Client: The target is a resolvase/invertase-type recombinase catalytic domain-containing protein from Clostridium: MININGKISIYIRKENKLENLKTGYGRLQWLKYELEDNKETVNIFVDEYKKCSKMIELIKEIKEGSIDNLLIWSIDDIDKDYVAELANVITKYEIPIISFCESSSWINHVINESIKVA

My starting design is a 94-residue minibinder: NRIMKQVERLNDMIADLQEEIEEHADVTTFEVLSVRDRFERLKERQERVEKRLEKELANGEDDKLELFEIFFDQAEKEVARLRAKFEKYVAEAQ

In silico complex, binder last:
Amino acid sequence: MININGKISIYIRKENKLENLKTGYGRLQWLKYELEDNKETVNIFVDEYKKCSKMIELIKEIKEGSIDNLLIWSIDDIDKDYVAELANVITKYEIPIISFCESSSWINHVINESIKVA
Amino acid sequence: NRIMKQVERLNDMIADLQEEIEEHADVTTFEVLSVRDRFERLKERQERVEKRLEKELANGEDDKLELFEIFFDQAEKEVARLRAKFEKYVAEAQ
């Protein structure tokens, strides 16, 4: 779904150190294009390759009530060490998660399974 | 019509992967199903983006063509990646 109500946060993590060599992130441009018609505030969290500092910041902002919706490129962008924590906070604070690469049923299945592990 | 050739190549790659997936419809491991899910979502996005491109071309809006070229380049890379994963996961399931 490209029509989202409420404040939107995008989380994406670079797939390699060279991802933004030409015209920015590419994948991020595509996510922004899908939200072009959205009138809500968009906050963007970009982690460098193999880093998680922006994921930590995202989780903090979810707990502070600053985010209404989470848009990701793929579950693969979320570091395995943070999947359970993210799943628990988005479930607790009732934050819808939308994945560009995974269907709604698939991403929600992954989230629900990740809560069980925590 | 460079962008139209790009779209044609991408749709050929999509058709090829669709055929390969159908040839292995009986393989239902989690890994194979994850590839099918991502592929179905990619096809939905491609249909939307192609309709937008047709609209922009009909309006003579050439300044957005670079954005569509970036989009189709990323989609082409994703289809290739999904095909590689699919073939790997099918081989592991057999």

What does the site look like?

Consultant: The binder's second and third helices lie against a surface that includes the target's helical aromatics W30, Y33 and W106, a loop running from F100 to S103, and acidic residues such as E34, D76 and E102. Nothing here is measured; every structure and every effect on binding is predicted.

Client: Would the binder bind better or worse after R52→E?

Consultant: Better, by prediction, so this becomes the baseline, the design on which the next swap is made. R52, on the binder's second helix, rests against the target's Y33, whereas the glutamate only grazes that ring. A lighter contact does not explain the gain, though the reversal of charge may play a part.

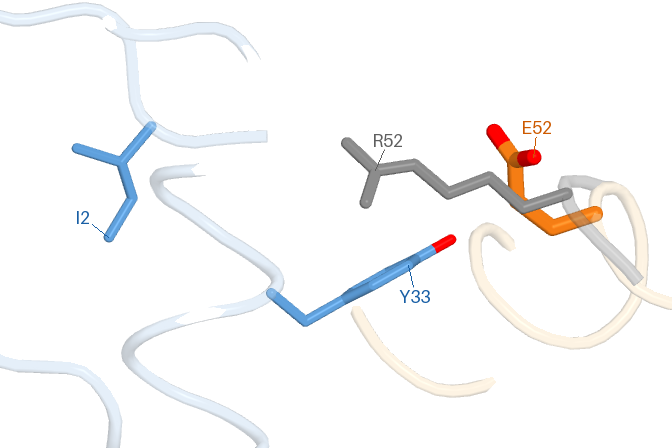
R52→E is shown with the old side chain in gray, the new one in orange, and target residues I2 and Y33 in blue. Each close-up shows one of several predicted models, with close polar atoms joined by dashes; the text follows the consensus of the predictions, so the two can differ.

Client: Would the F30→M variant bind the target better or worse than the baseline?

Consultant: Far worse, the prediction says. Both side chains reach from the second helix to the target's W106, but flexible methionine probably makes a poorer partner for tryptophan than a flat aromatic ring does. Elsewhere, binder R38 loses its hydrogen bond to target S74, while binder I70 picks up a contact with target Y25.

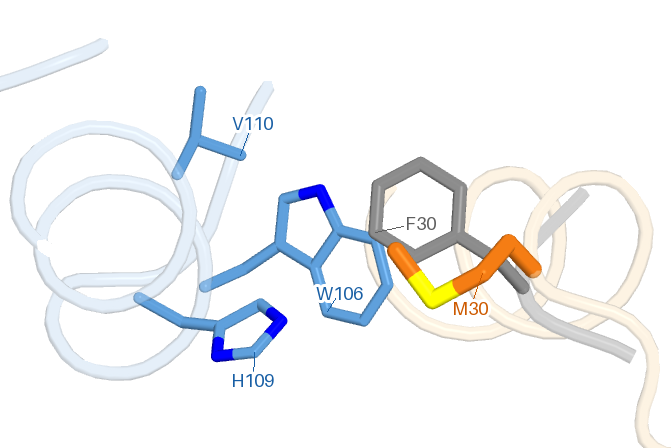
F30→M is shown beside target W106, H109 and V110.

Client: If D37→M were made, would binding suffer?

Consultant: Yes, predicted binding suffers badly. D37, on the second helix, hydrogen bonds to both the backbone and the side chain of target S103 and sits against W106. Methionine cannot reproduce that polar grip, which is a likely cause. The variant cannot be placed reliably on the target, however, so its own contacts are unknown.

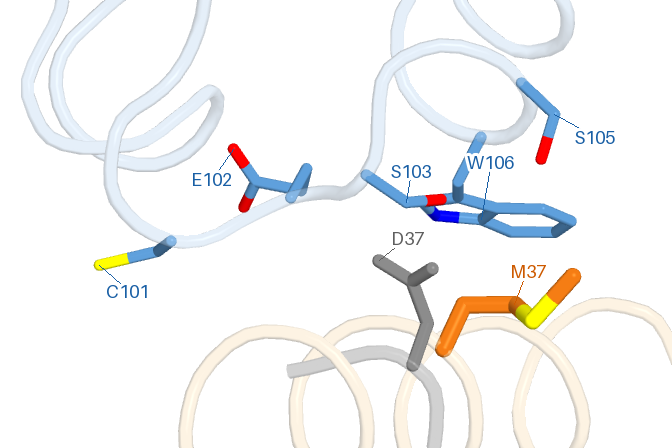
D37→M is shown with target E102, S103 and W106.

Client: Does L33→V leave the binder's affinity intact?

Consultant: No, computed affinity drops. L33 lies about a turn from binder F30 and shares its partner, target W106. Valine still touches that ring, but it is shorter and branches closer to the backbone, so it may fit less snugly.

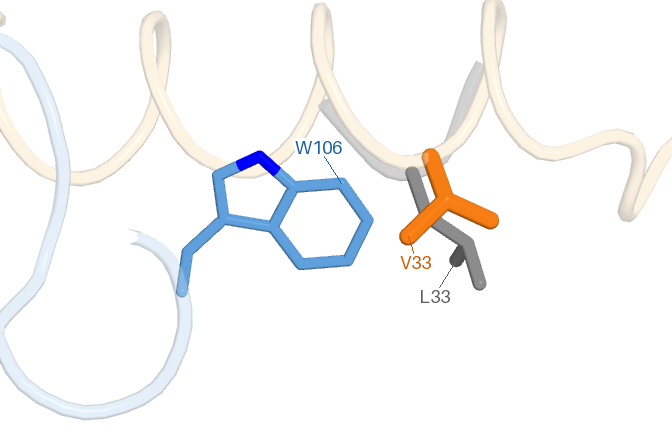
L33→V is shown next to target W106.

Client: Is L33→I an improvement?

Consultant: No, it is a predicted regression, and leucine stays. Isoleucine also keeps the contact with target W106, and it matches leucine in size, so lost bulk cannot account for both rounds. Valine and isoleucine both branch at the beta carbon, which may suit the helix or the tryptophan surface less well.

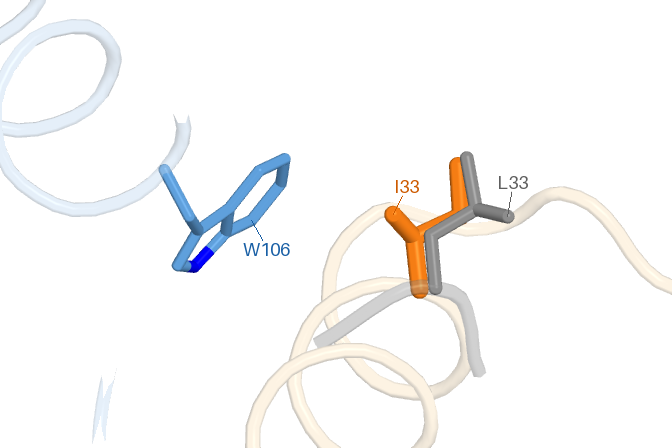
L33→I is shown next to target W106.

Client: Would binding be better or worse after L67→R?

Consultant: Worse, as modelled. In the baseline, L67 on the third helix lies against target Q29 and Y33. Arginine keeps Y33, gives up Q29 and forms a salt bridge with target E36. Binder R45 also gains a bridge to target E34, and binder I70 meets target G24 and Y25. Those additions apparently fail to repay the loss of leucine, perhaps because salt bridges near the surface must compete with water.

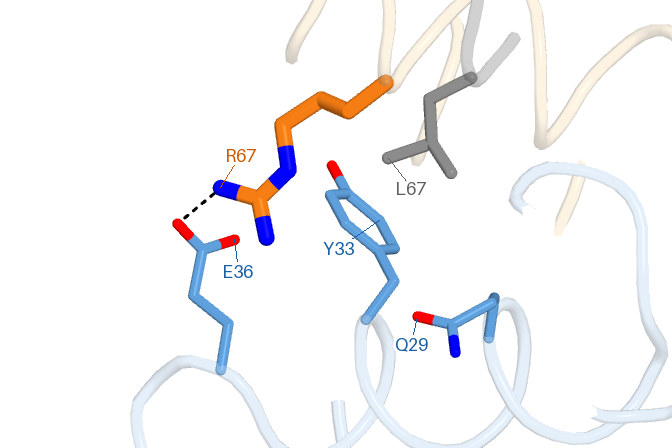
L67→R is shown with target Q29, Y33 and E36.

Client: How would the E52→L variant bind compared with the baseline?

Consultant: It is expected to bind far worse. Leucine, like glutamate, only brushes target Y33, so the contacts offer no explanation. Since glutamate outdoes both a positive and a hydrophobic residue here, its negative charge may be what matters, possibly through interactions within the binder itself.

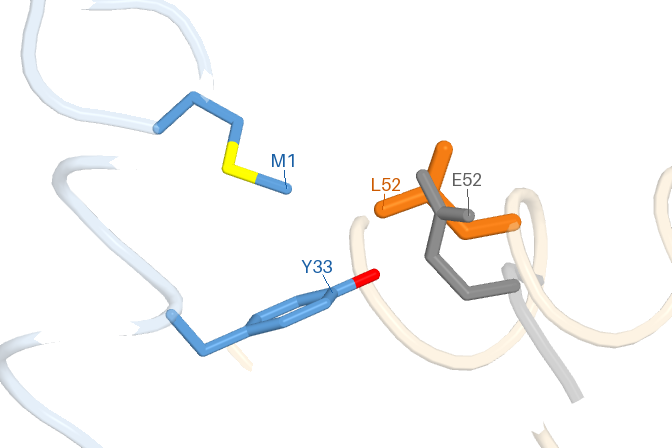
E52→L is shown with target M1 and Y33.

Client: Would binding suffer with F71→S?

Consultant: Yes, the predicted loss is large. F71 extends from the third helix onto target W30 and Y33, joining them in an aromatic cluster. No trustworthy arrangement of the complex emerges with serine. Presumably a small polar side chain leaves too much of those rings uncovered.

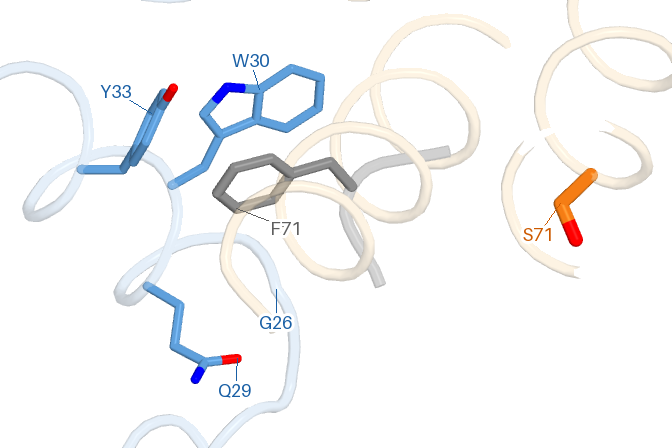
F71→S, with the variant laid onto the earlier design's pose, is shown near target Q29, W30 and Y33.

Client: Does affinity hold up after L67→S?

Consultant: No, modelled affinity falls steeply. Leucine's contacts with target Q29 and Y33 disappear, and serine finds no lasting partner, although binder I70 gains target Y25. Arginine's smaller penalty at this position may reflect its ability to keep reaching Y33.

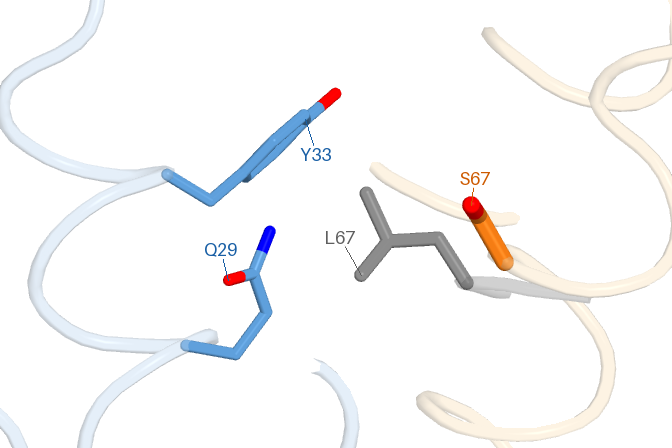
L67→S is shown with target Q29 and Y33.

Client: Does R41→Y represent an improvement in binding?

Consultant: No, it is a large regression in the prediction. From the second helix, R41 hydrogen bonds to the target backbone at S99, F100 and E102 while lying along F100, C101 and E102. Tyrosine covers F100 through S103 but makes none of those bonds, and binder D37 no longer nestles against S103. The inference is that this stretch of backbone needs arginine's fan of hydrogen bond donors, and that covering it is not enough.

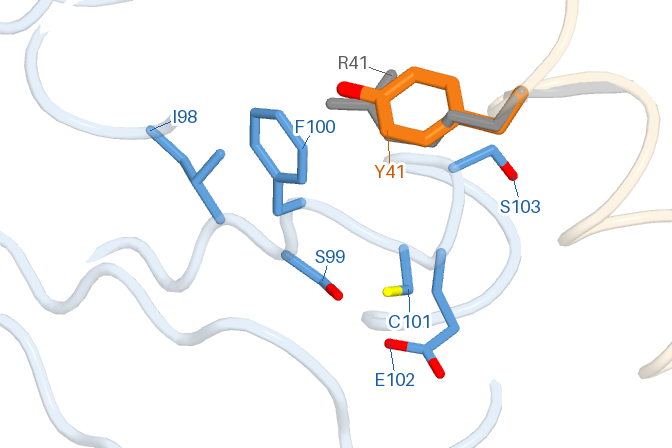
R41→Y is shown along target residues I98 to S103.

Client: Would the binder do better or worse with Q74→D?

Consultant: Its predicted binding is much worse. Q74, on the third helix, leans on target R27 and W30. Aspartate might look like a partner for that arginine, but it is shorter than glutamine, less comfortable in a helix and costly to bury beside a tryptophan. These remain possibilities, because the variant's position on the target is uncertain.

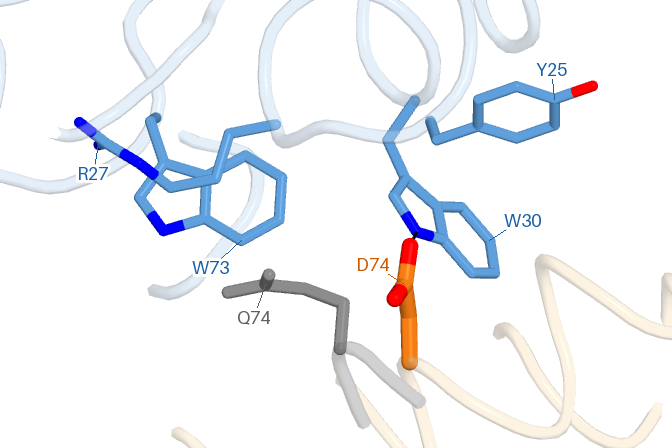
Q74→D is shown among target Y25, R27, W30 and W73.

Client: Would D37→H bind better or worse than the baseline?

Consultant: Far worse, according to the prediction, and again without a dependable binding geometry. Histidine can form hydrogen bonds, yet like methionine it fails to stand in for aspartate at target S103 and W106. Together, these rounds suggest that the spot calls for a compact, negatively charged acceptor.

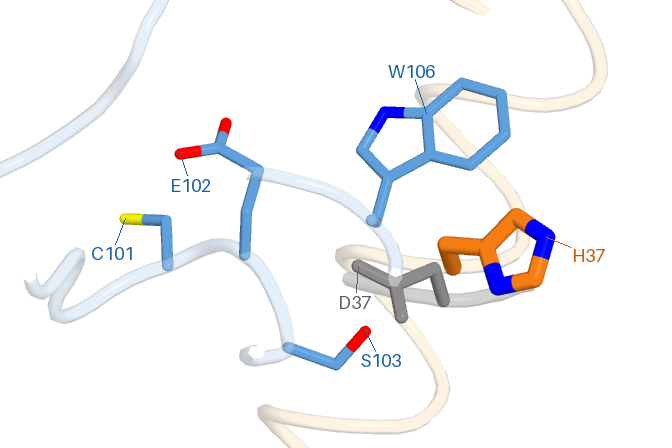
D37→H is shown with target C101, E102, S103 and W106.

Client: If R45→H were made, would binding suffer?

Consultant: No, binding is actually predicted to improve greatly, and H45 joins E52 in the baseline. R45, on the second helix, touches target W30 and F100 and hydrogen bonds to the F100 backbone. Histidine keeps both interactions with F100 and lets go of W30. Meanwhile binder E78 settles against target W73, despite coming near the like charge of target E15. A shorter side chain at 45 may let the helices seat more favorably.

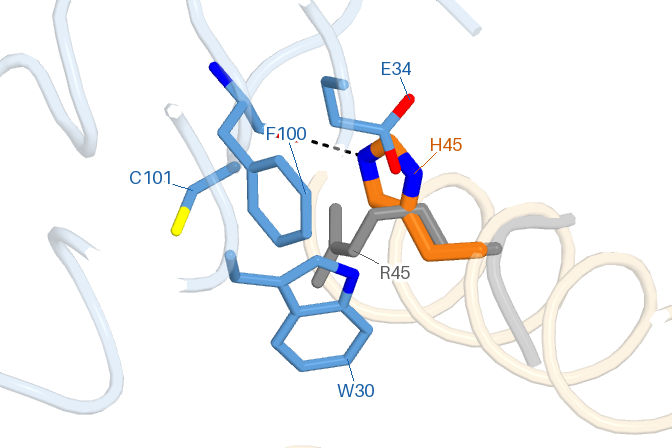
R45→H is shown with target W30, E34, F100 and C101.

Client: Does R38→K leave affinity intact?

Consultant: No, expected affinity drops sharply. R38, on the second helix, forms salt bridges with target D76 and E102, hydrogen bonds to S74 and rests on C101. Lysine preserves the charge, but how the variant would sit on the target is unresolved. Arginine's broad, flat guanidinium group can probably serve these partners together in a way that lysine's amine cannot.

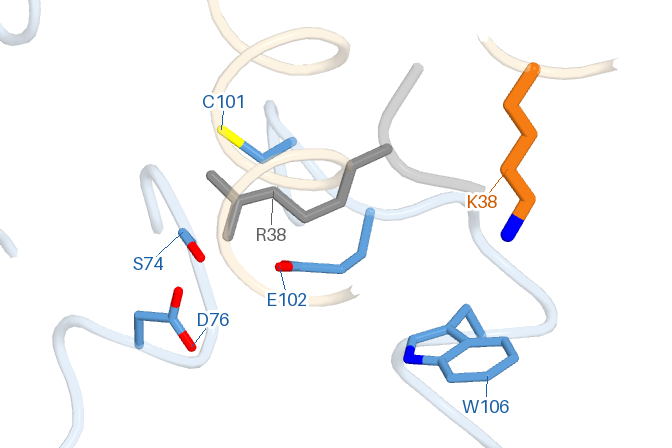
R38→K, with the variant laid onto the earlier design's pose, is shown near target S74, D76, C101 and E102.

Client: Is the L67→Y variant an improvement?

Consultant: No, the computed result is a large step back. In the current baseline, L67 only skims target Q29 and Y33. Tyrosine makes fuller contact with Y33, but binder V49 loses its contact with target W30. The bulky ring may gain its local contact at the expense of the fit nearby.

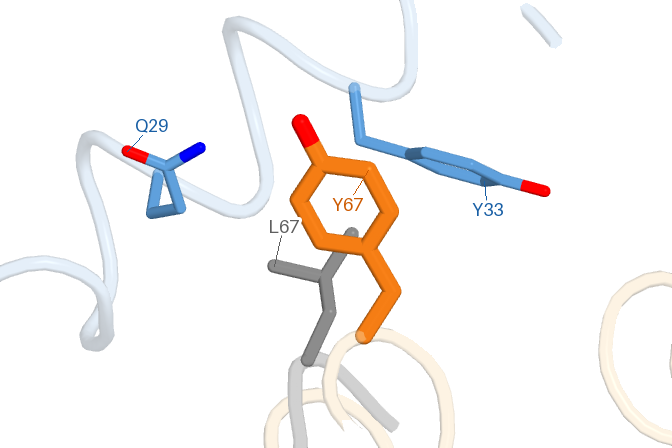
L67→Y is shown with target Q29 and Y33.

Client: Would binding be better or worse after E78→W?

Consultant: Much worse, as predicted. E78, on the third helix, touches target W73 and lies near E15, so the swap removes an apparent repulsion. Tryptophan instead lies against target F100 and C101. Binder Q74 then loses target W30 and W73, and binder K64 loses its salt bridge to target E36. The large ring seems to shift the third helix away from its other partners.

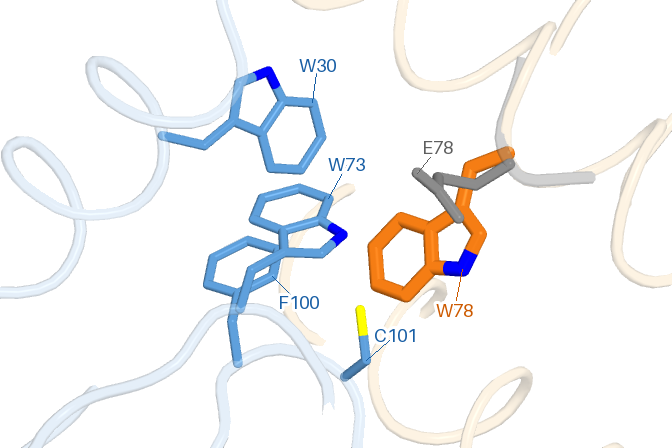
E78→W is shown among target W30, W73, F100 and C101.

Client: Would H45→A bind better or worse than the baseline?

Consultant: Neither; predicted binding is about the same, and the baseline keeps histidine. Alanine gives up the hydrogen bond to the target's F100 backbone but still touches F100 and adds W30, while binder Q74 gains target G26. That hydrogen bond therefore looks dispensable, and the earlier gain at 45 probably owes more to removing a long, charged arginine than to anything particular to histidine.

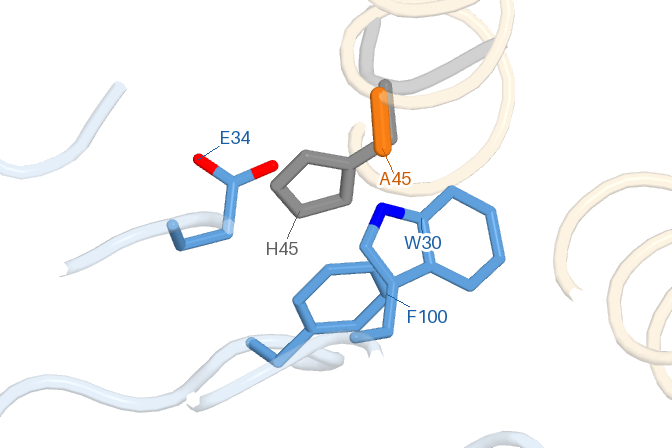
H45→A is shown with target W30, E34 and F100.

Client: Which design comes out best overall?

Consultant: R45→H/R52→E, which is predicted to bind far better than the starting design and has a confidently modelled interface. Its sequence is: NRIMKQVERLNDMIADLQEEIEEHADVTTFEVLSVRDRFERLKEHQERVEKELEKELANGEDDKLELFEIFFDQAEKEVARLRAKFEKYVAEAQ

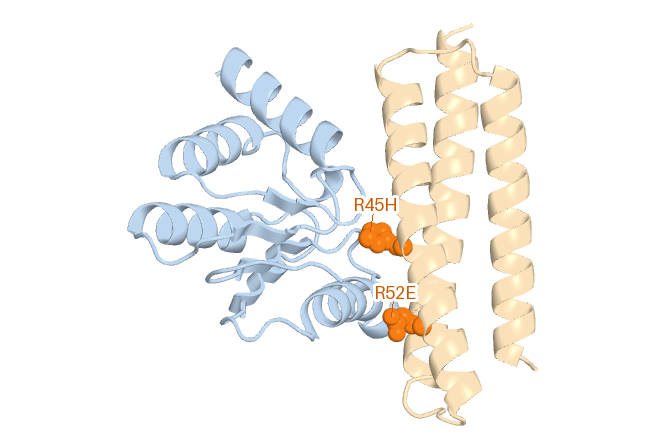
The whole final complex is shown with the target in pale blue, the binder in pale orange, and the side chains changed by R45→H/R52→E as orange spheres.

Client: So what does this target want from a binder?

Consultant: The predictions favor a precise polar center on the binder's second helix: aspartate at 37 for target S103, arginine at 38 for target S74, D76 and E102, and arginine at 41 for the target backbone around F100. Even lysine at 38 is a poor substitute.

On either side, they favor well-fitted cover for the target's aromatics. Binder F30 and L33 suit target W106, binder F71 suits target W30 and Y33, and binder Q74 suits the patch around target R27 and W30. Leucine at 67 does better than the charged, small or aromatic alternatives tried. Position 45 prefers histidine or alanine to arginine, and 52 prefers glutamate even though it hardly meets the target.

They argue against methionine at 30, beta branching at 33, serine at 71, aspartate at 74 and tryptophan at 78. Above all, they favor keeping the hydrogen bonds at 37, 38 and 41 and the aromatic packing beside them, and avoiding bulk that adds a contact in one place while breaking others nearby.